Biochemist: The target is large ribosomal subunit protein uL22: MQFKAQTRYIWYSPYKLRLLADVIRGKDVVSAMQWLSMYKVKRTVPVYKTLKSAVANAKDRENHEPRDLVVAEVRVDQGPIRHYFKPGAQGRSVPLRARQSHITIVVAPRTDVEKTKNKKNKLAKEA

The starting antibody Fv, numbered sequentially along each chain, is: VH: QVQLVQSGAEVKKPGASVKVSCKASGYTDDDDVYHWVRQAPGQGLEWMGYIFSGNGDTKYNEKFKGKATMTSDTSASTAYMELSSLRSDDTAVYYCARHEDGDELRMYWGQGTTVTVSS VL: DIVMTQSPSTLSASVGDRVTITCKASQSVNKYVAWYQQKPGKAPKLLISDATILLSGVPSRFSGSGSGTEFTLTISSLQPDDFATYFCQQEDRTPFTFGQGTKLEIK

Here is the predicted structure of the unmutated complex.
Amino acid sequence: MQFKAQTRYIWYSPYKLRLLADVIRGKDVVSAMQWLSMYKVKRTVPVYKTLKSAVANAKDRENHEPRDLVVAEVRVDQGPIRHYFKPGAQGRSVPLRARQSHITIVVAPRTDVEKTKNKKNKLAKEA
Amino acid sequence: QVQLVQSGAEVKKPGASVKVSCKASGYTDDDDVYHWVRQAPGQGLEWMGYIFSGNGDTKYNEKFKGKATMTSDTSASTAYMELSSLRSDDTAVYYCARHEDGDELRMYWGQGTTVTVSS
Amino acid sequence: DIVMTQSPSTLSASVGDRVTITCKASQSVNKYVAWYQQKPGKAPKLLISDATILLSGVPSRFSGSGSGTEFTLTISSLQPDDFATYFCQQEDRTPFTFGQGTKLEIK
């Protein structure tokens, strides 16, 4: 059984968030949370909070502990473009356009991830 | 507007090393990500890896582990890639590329650095 | 590693033609495919992100479609400036592999 959480309208580029997604994808939840908590960049915060929410859902619904869970999926979708400005070089304000992001994290028990992986391998062989 | 200026062309002998630089001009962020991409003569593009400039963490394409070493100097807004134990099949154009948060997913590419390895 | 296979490898076409370039991934990459244009001696230029999203400043004659394993770049009415080599790239997971490229030549 899979447990999902989503955070929408994140003020970070999908490109940069997807690099964090790549690091945590497939890791056990304890390792992923430790990596995110120790990695010293601001954009880990929404990823960490989303992961914690997915883990909380797993505990609330099926009483799974973090040590039994793996990060099964991480997706980062493009959100809307927002306009803002920031102080630029030489003391000028620079108008900028930032694309927001939506992140989805799915956690599952390790045995369920192995079952899903076996189904994907079977489907790829039959294609 | 971010611009990436790479170091000039290099001619090296087999067994030597080379360090390519990629300097960003314009706005500086405290945490930029530089990608490195190579293109052998008449060939396609190969993604080599990336570096988080803020903390120096890297991810390498397994093909280039042990060949390439990526570093950065945030005070100089410069990323580096060193290629070691050069062989003739390392002859290629090496590009850096960087994304700026405030620019609609646009990727900025350096002009490329040609590295030629000949005996 | 996810293999990105482009077809055709070379495409000859005339100004005004509609051209289509296909990119096939060896496994699902969701929508996370970029399309690049590269002219000789120049760095690649990003045209399309996430399979379908046209970057600002890119002519509207360029469009992208697809998800999962099959992706298409279409130029609706070919212009002289469009003769170049085109690459797809998957951005779902490292290594962020490119297709081998499609050279679009004037007929």

Structural biologist: Every structure and effect on binding here is a model's prediction, untested by any assay.

Biochemist: The first step pairs heavy D31->S with light D50->K. How does it fare?

Structural biologist: It ranks far lower than the start, which remains the current lead. Heavy D31 in CDR-H1 forms a salt bridge with target R43, and light D50 in CDR-L2 forms one with target R18. The variant has no reliable pose, but removing both acids and putting lysine near arginine probably spoils the charge match.

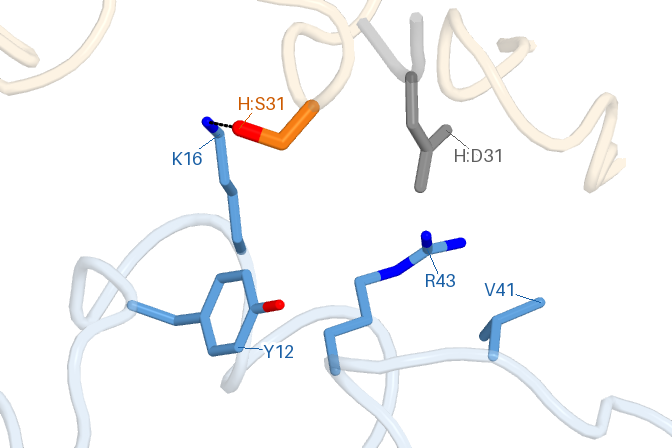
Heavy D31->S, with the old side chain gray, the new one orange, and target Y12, K16, V41 and R43 blue. These views use one predicted model apiece and draw its polar contacts as dashes; some don't hold up in repeat predictions, and the text doesn't count them.

Biochemist: What about heavy Y50->V with heavy D57->R, both in CDR-H2?

Structural biologist: Predicted affinity decreases. In the lead, heavy Y50 rests against target L19 and heavy D57 against target Y39. The new contacts are uncertain. Valine may be too short to cover the leucine, or arginine may suit this basic target poorly.

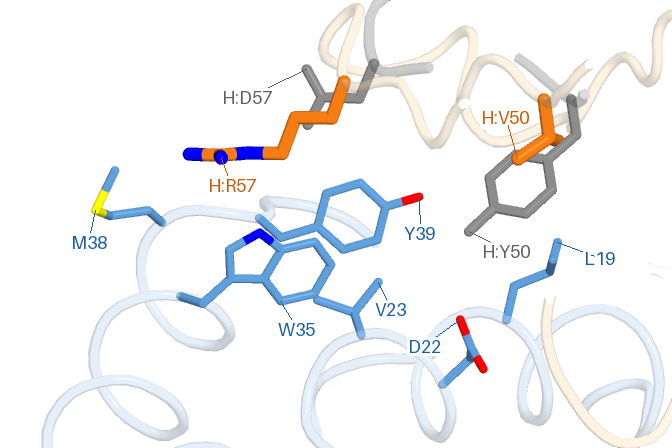
Heavy Y50->V and D57->R near target L19, D22, W35 and Y39.

Biochemist: And heavy D29->E with light D50->W?

Structural biologist: That is far less likely to bind, by the model, which cannot place it confidently. Heavy D29 pairs with target K86, and glutamate keeps that charge. Tryptophan cannot replace light D50's salt bridge to target R18 and may crowd target Q78, so I suspect it more, though neither substitution is isolated.

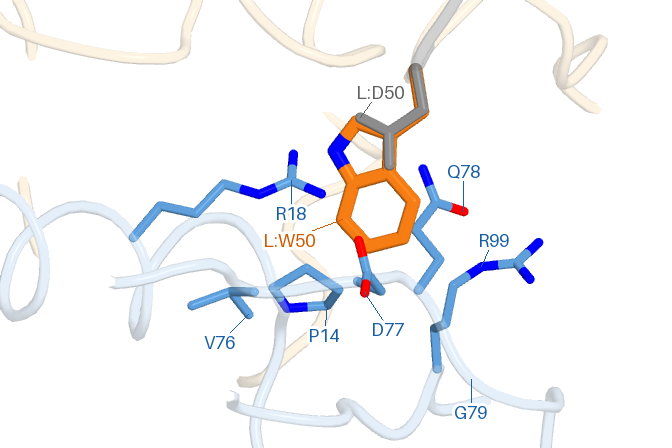
Light D50->W, laid onto the earlier pose, near target R18, D77 and Q78.

Biochemist: How do heavy H99->Y and light I53->K do?

Structural biologist: They rank about level with the lead and are not kept. Either ring at heavy 99 lies against target Y15, while light K53 only grazes target Q78, which the isoleucine packs against. Meanwhile, heavy D101 switches its salt bridge from target K16 to R99, so gains and losses may cancel.

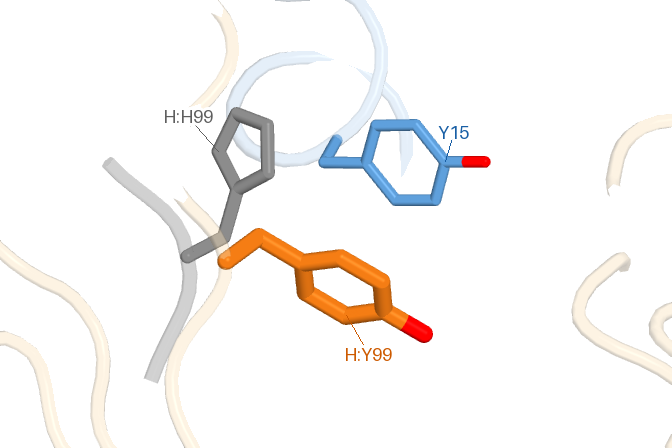
Heavy H99->Y beside target Y15, with the old binder laid onto the new pose.

Biochemist: What does heavy D101->I do alone?

Structural biologist: Predicted affinity decreases sharply. This CDR-H3 aspartate lies against target K16 and pairs with its charge, whereas the isoleucine variant has no dependable pose. A hydrocarbon side chain offers lysine no partner, which suggests the acid matters here.

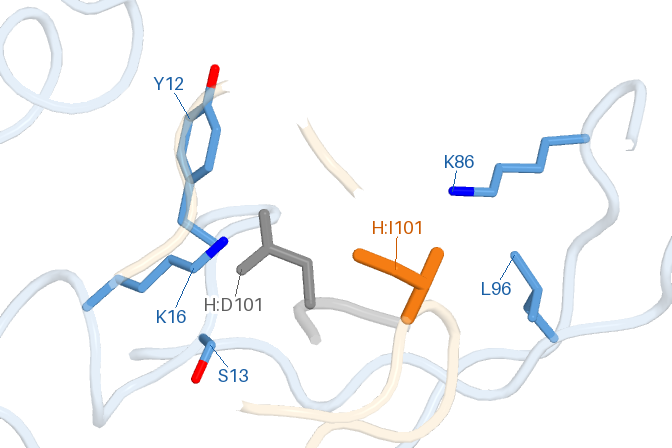
Heavy D101->I, laid onto the earlier pose, near target Y12, S13 and K16.

Biochemist: Next is heavy D57->E with light Y32->R.

Structural biologist: It ranks lower, and its placement is uncertain. Heavy 57, beside target Y39, stays acidic. Light Y32 in CDR-L1 packs against target R18 and V76 and hydrogen-bonds to target D77 and the V76 backbone. Arginine there could lose that fit and repel R18.

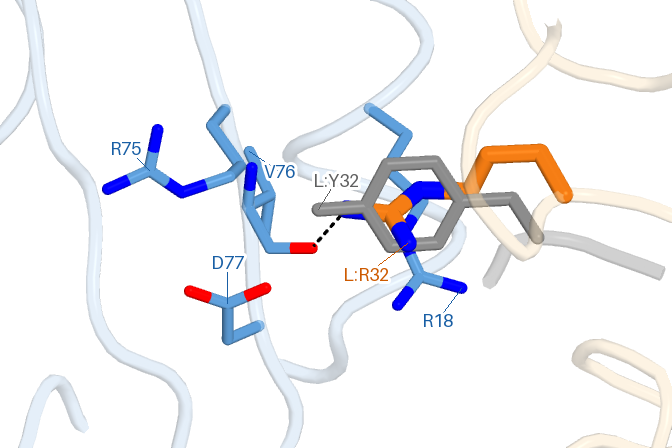
Light Y32->R near target R18, R75, V76 and D77.

Biochemist: What happens with light I53->N and light T94->Y?

Structural biologist: The pair ranks far lower. Light I53 touches target Q78, and light T94 in CDR-L3 hydrogen-bonds to target D22 through both side chain and backbone. Tyrosine may be too large for that arrangement, though there is no trustworthy pose to check.

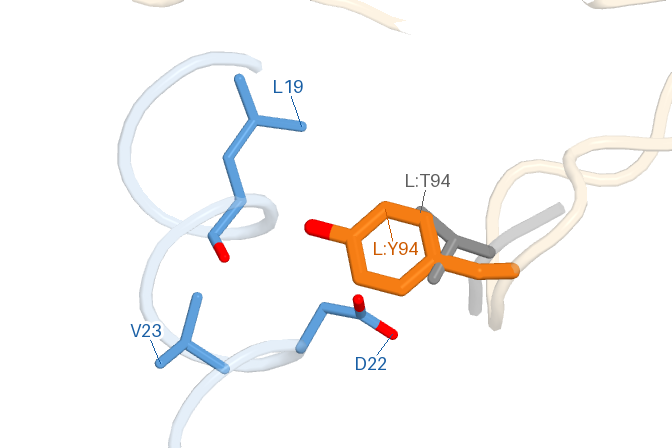
Light T94->Y, laid onto the earlier pose, near target L19, D22 and V23.

Biochemist: And heavy D31->V with heavy D101->W?

Structural biologist: By the model, binding becomes much less likely. The acids that pair with target R43 and K16 both turn hydrophobic, and no clear pose emerges. That fits the isoleucine result at heavy 101: this basic patch seems to need charged partners.

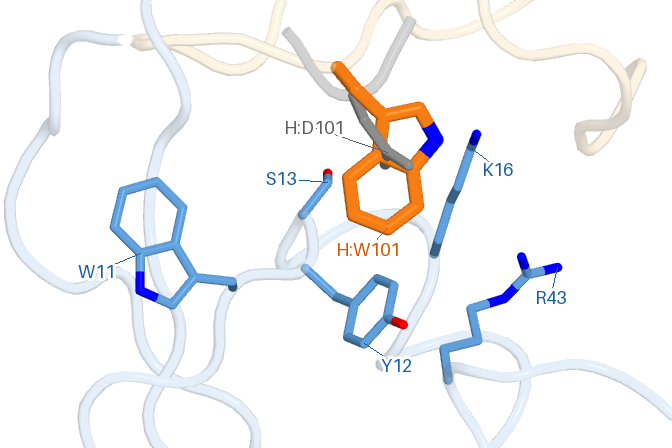
Heavy D101->W, laid onto the earlier pose, near target Y12, S13, K16 and R43.

Biochemist: How about heavy F52->H with light T94->N?

Structural biologist: Predicted affinity decreases greatly, and the geometry is unresolved. Heavy F52 in CDR-H2 nestles among target L19, Y39 and R43, where the more polar histidine may pack poorly. Asparagine at light 94 could also misalign the hydrogen bonds to target D22.

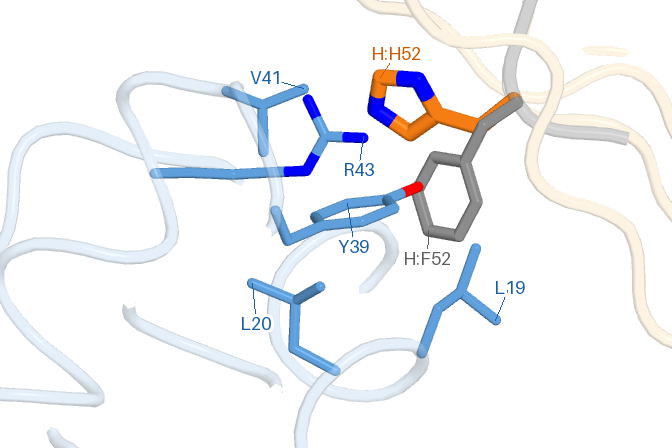
Heavy F52->H, laid onto the earlier pose, near target L19, Y39 and R43.

Biochemist: What comes of heavy E104->D?

Structural biologist: The ranking is essentially unchanged, so the lead keeps glutamate. Heavy E104 packs against target I81 and holds target R97 by a salt bridge and a backbone hydrogen bond. The shorter aspartate pairs with target R99 instead, apparently an even trade.

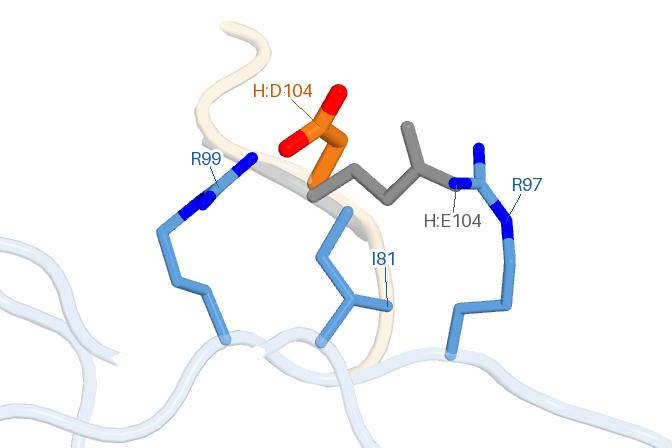
Heavy E104->D near target I81, R97 and R99.

Biochemist: And next door, heavy L105->Y?

Structural biologist: Predicted affinity holds about steady, and the substitution is dropped. Leucine contacts target P14, Y15, Q78 and R99, while tyrosine keeps only Y15 and R99. Changes elsewhere, including a salt bridge from heavy D32 to target K16, may compensate.

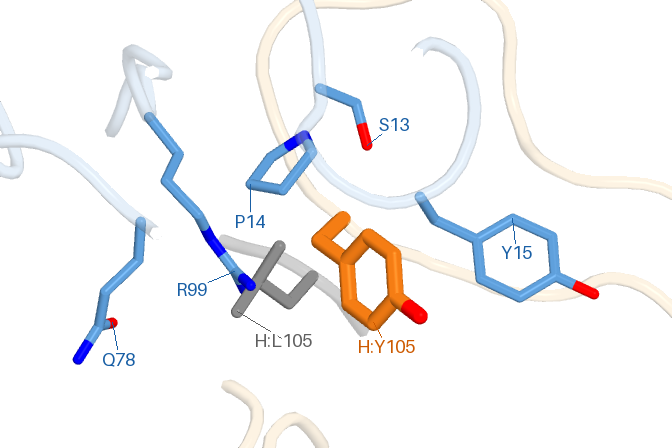
Heavy L105->Y near target P14, Y15, Q78 and R99.

Biochemist: What about heavy V33->L with light E91->H?

Structural biologist: That step ranks far lower. Heavy V33 sits against target L19, and light E91 against target Y15. Without a credible new pose, I can only suggest that leucine crowds its site or that losing another acid hurts.

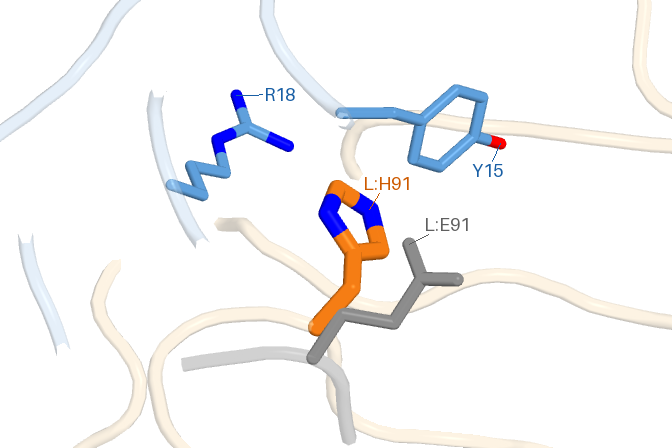
Light E91->H, laid onto the earlier pose, near target Y15 and R18.

Biochemist: How do heavy D103->P and heavy L105->D fare?

Structural biologist: They rank higher, and this variant becomes the current lead. Heavy D105 trades the leucine's broad packing for a salt bridge to target R99 and a hydrogen bond to target S13. Heavy P103 only brushes target R97, losing the backbone hydrogen bond there. The pose shifts, bringing heavy F52 against target L20 and V23. The new charge pair is a plausible cause, but neither substitution appears alone.

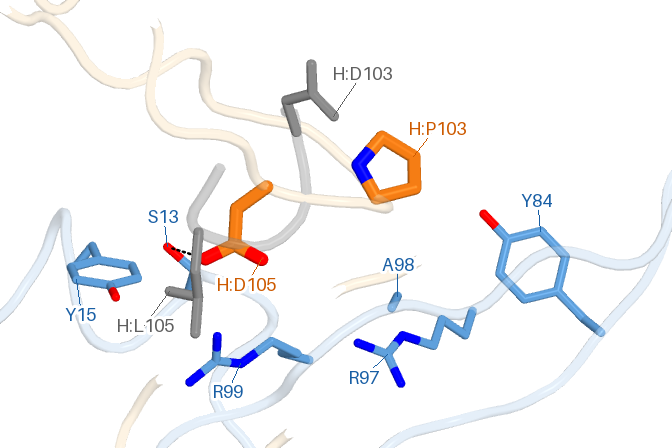
Heavy D103->P and L105->D near target S13, R97 and R99, with the old binder laid onto the new pose.

Biochemist: On that lead, what does heavy D57->L do?

Structural biologist: Predicted affinity increases, and the leucine is carried forward. The aspartate, which by now hydrogen-bonds to target W35, gives way to packing against both W35 and Y39. These aromatics seem to prefer a nonpolar neighbor, consistent with the lower ranks of the pairs containing arginine or glutamate here. The pose shifts again, adding hydrogen bonds from heavy Y27 to target K86 and from heavy D31 to target Y12.

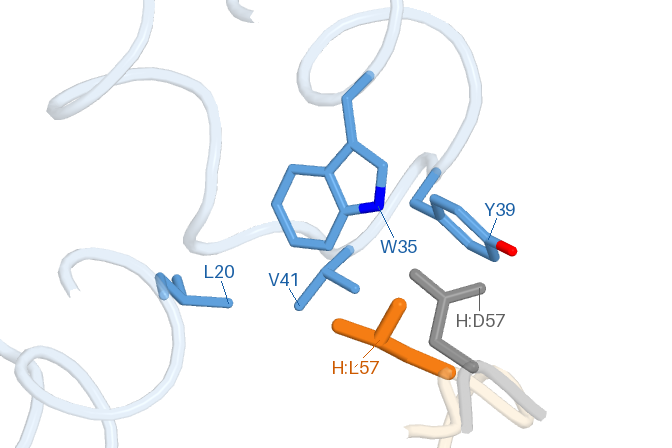
Heavy D57->L near target W35 and Y39, with the old binder laid onto the new pose.

Biochemist: And heavy N55->D with heavy P103->E?

Structural biologist: That is more likely to bind, by the model, and both join the current lead. Heavy N55 scarcely reaches target V41, whereas aspartate forms a salt bridge with target R43. In the preceding lead, heavy P103 lies against target R97 and its backbone hydrogen-bonds to target R99. Glutamate instead packs against target I81 and R97 and pairs with that arginine's charge. Heavy D101 also switches from target K16 to R99. Either new acid could account for the gain.

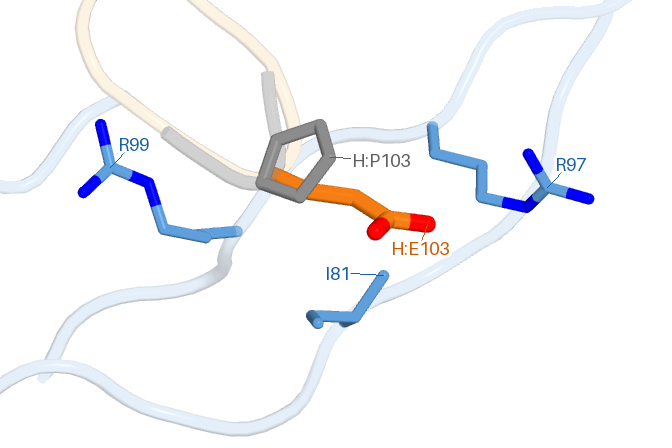
Heavy P103->E near target I81, R97 and R99.

Biochemist: What about heavy H99->M with heavy D101->N?

Structural biologist: It ranks far lower than the current lead. Methionine keeps the histidine's contact with target Y15, but asparagine loses heavy D101's salt bridge to target R99 and hydrogen bond to target S13. Since asparagine is nearly the same size, charge is the likely issue, although methionine may contribute.

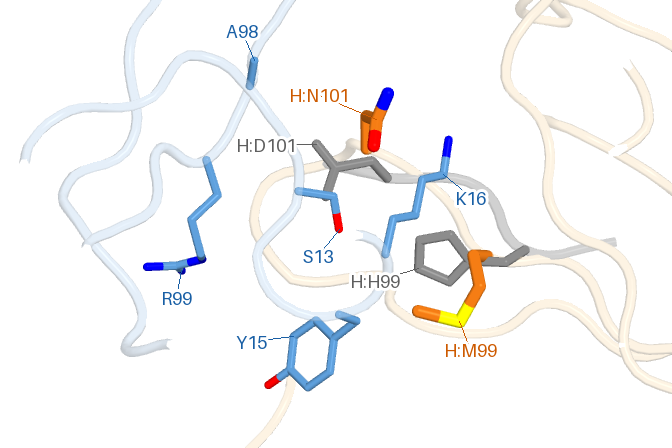
Heavy H99->M and D101->N near target S13, Y15, K16 and R99.

Biochemist: And heavy G102->W with light R93->Q?

Structural biologist: Predicted affinity decreases, so the lead stands. Tryptophan reaches target L96, but the glycine's backbone hydrogen bond to target R99 disappears, as does heavy D101's salt bridge there. Light 93 hardly contacts target D22 either way, so bulk disturbing CDR-H3 seems the likelier cause.

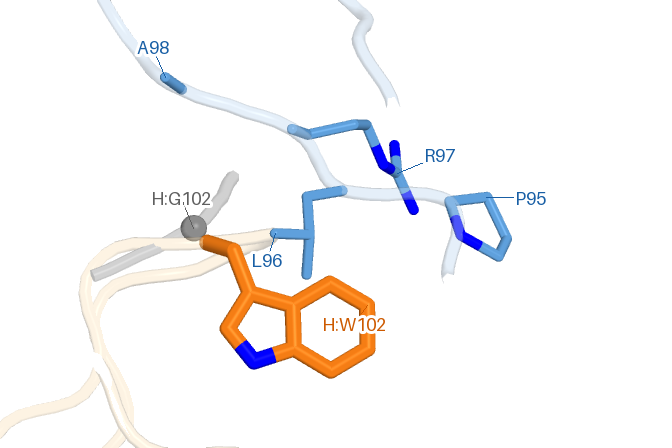
Heavy G102->W near target P95, L96, R97 and A98.

Biochemist: Which design ranks highest overall?

Structural biologist: The one carrying heavy N55->D, D57->L, D103->E and L105->D, which ranks far higher than the start: VH: QVQLVQSGAEVKKPGASVKVSCKASGYTDDDDVYHWVRQAPGQGLEWMGYIFSGDGLTKYNEKFKGKATMTSDTSASTAYMELSSLRSDDTAVYYCARHEDGEEDRMYWGQGTTVTVSS VL: DIVMTQSPSTLSASVGDRVTITCKASQSVNKYVAWYQQKPGKAPKLLISDATILLSGVPSRFSGSGSGTEFTLTISSLQPDDFATYFCQQEDRTPFTFGQGTKLEIK

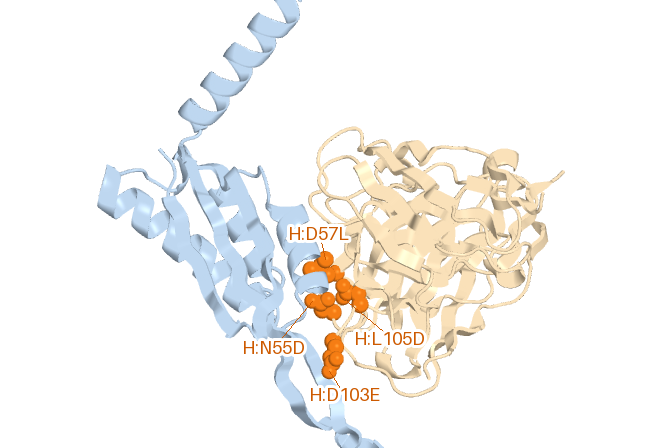
The whole final complex, with the target pale blue, the binder pale orange and side chains that differ from the start as orange spheres.

Biochemist: So what does this target want from a binder?

Structural biologist: The predictions favor acids facing its basic residues: heavy D101 and D105 at target R99, heavy E103 at target R97, heavy D31 and D55 at target R43, and heavy D29 at target K86.

They also favor nonpolar and aromatic packing around its helices. Heavy V33, Y50 and F52 and light F96 surround target L19, heavy L57 covers target W35 and Y39, and light Y32 lies against target R18. A ring at heavy 99 suits target Y15, and the small, polar light T94 suits target D22.

Above all, they argue against removing the charge at heavy 101. With less certainty, because those substitutions come in pairs, they disfavor bulk at heavy 102, lysine or tryptophan at light 50, and replacing light T94 or the aromatics at heavy 50, heavy 52 and light 32.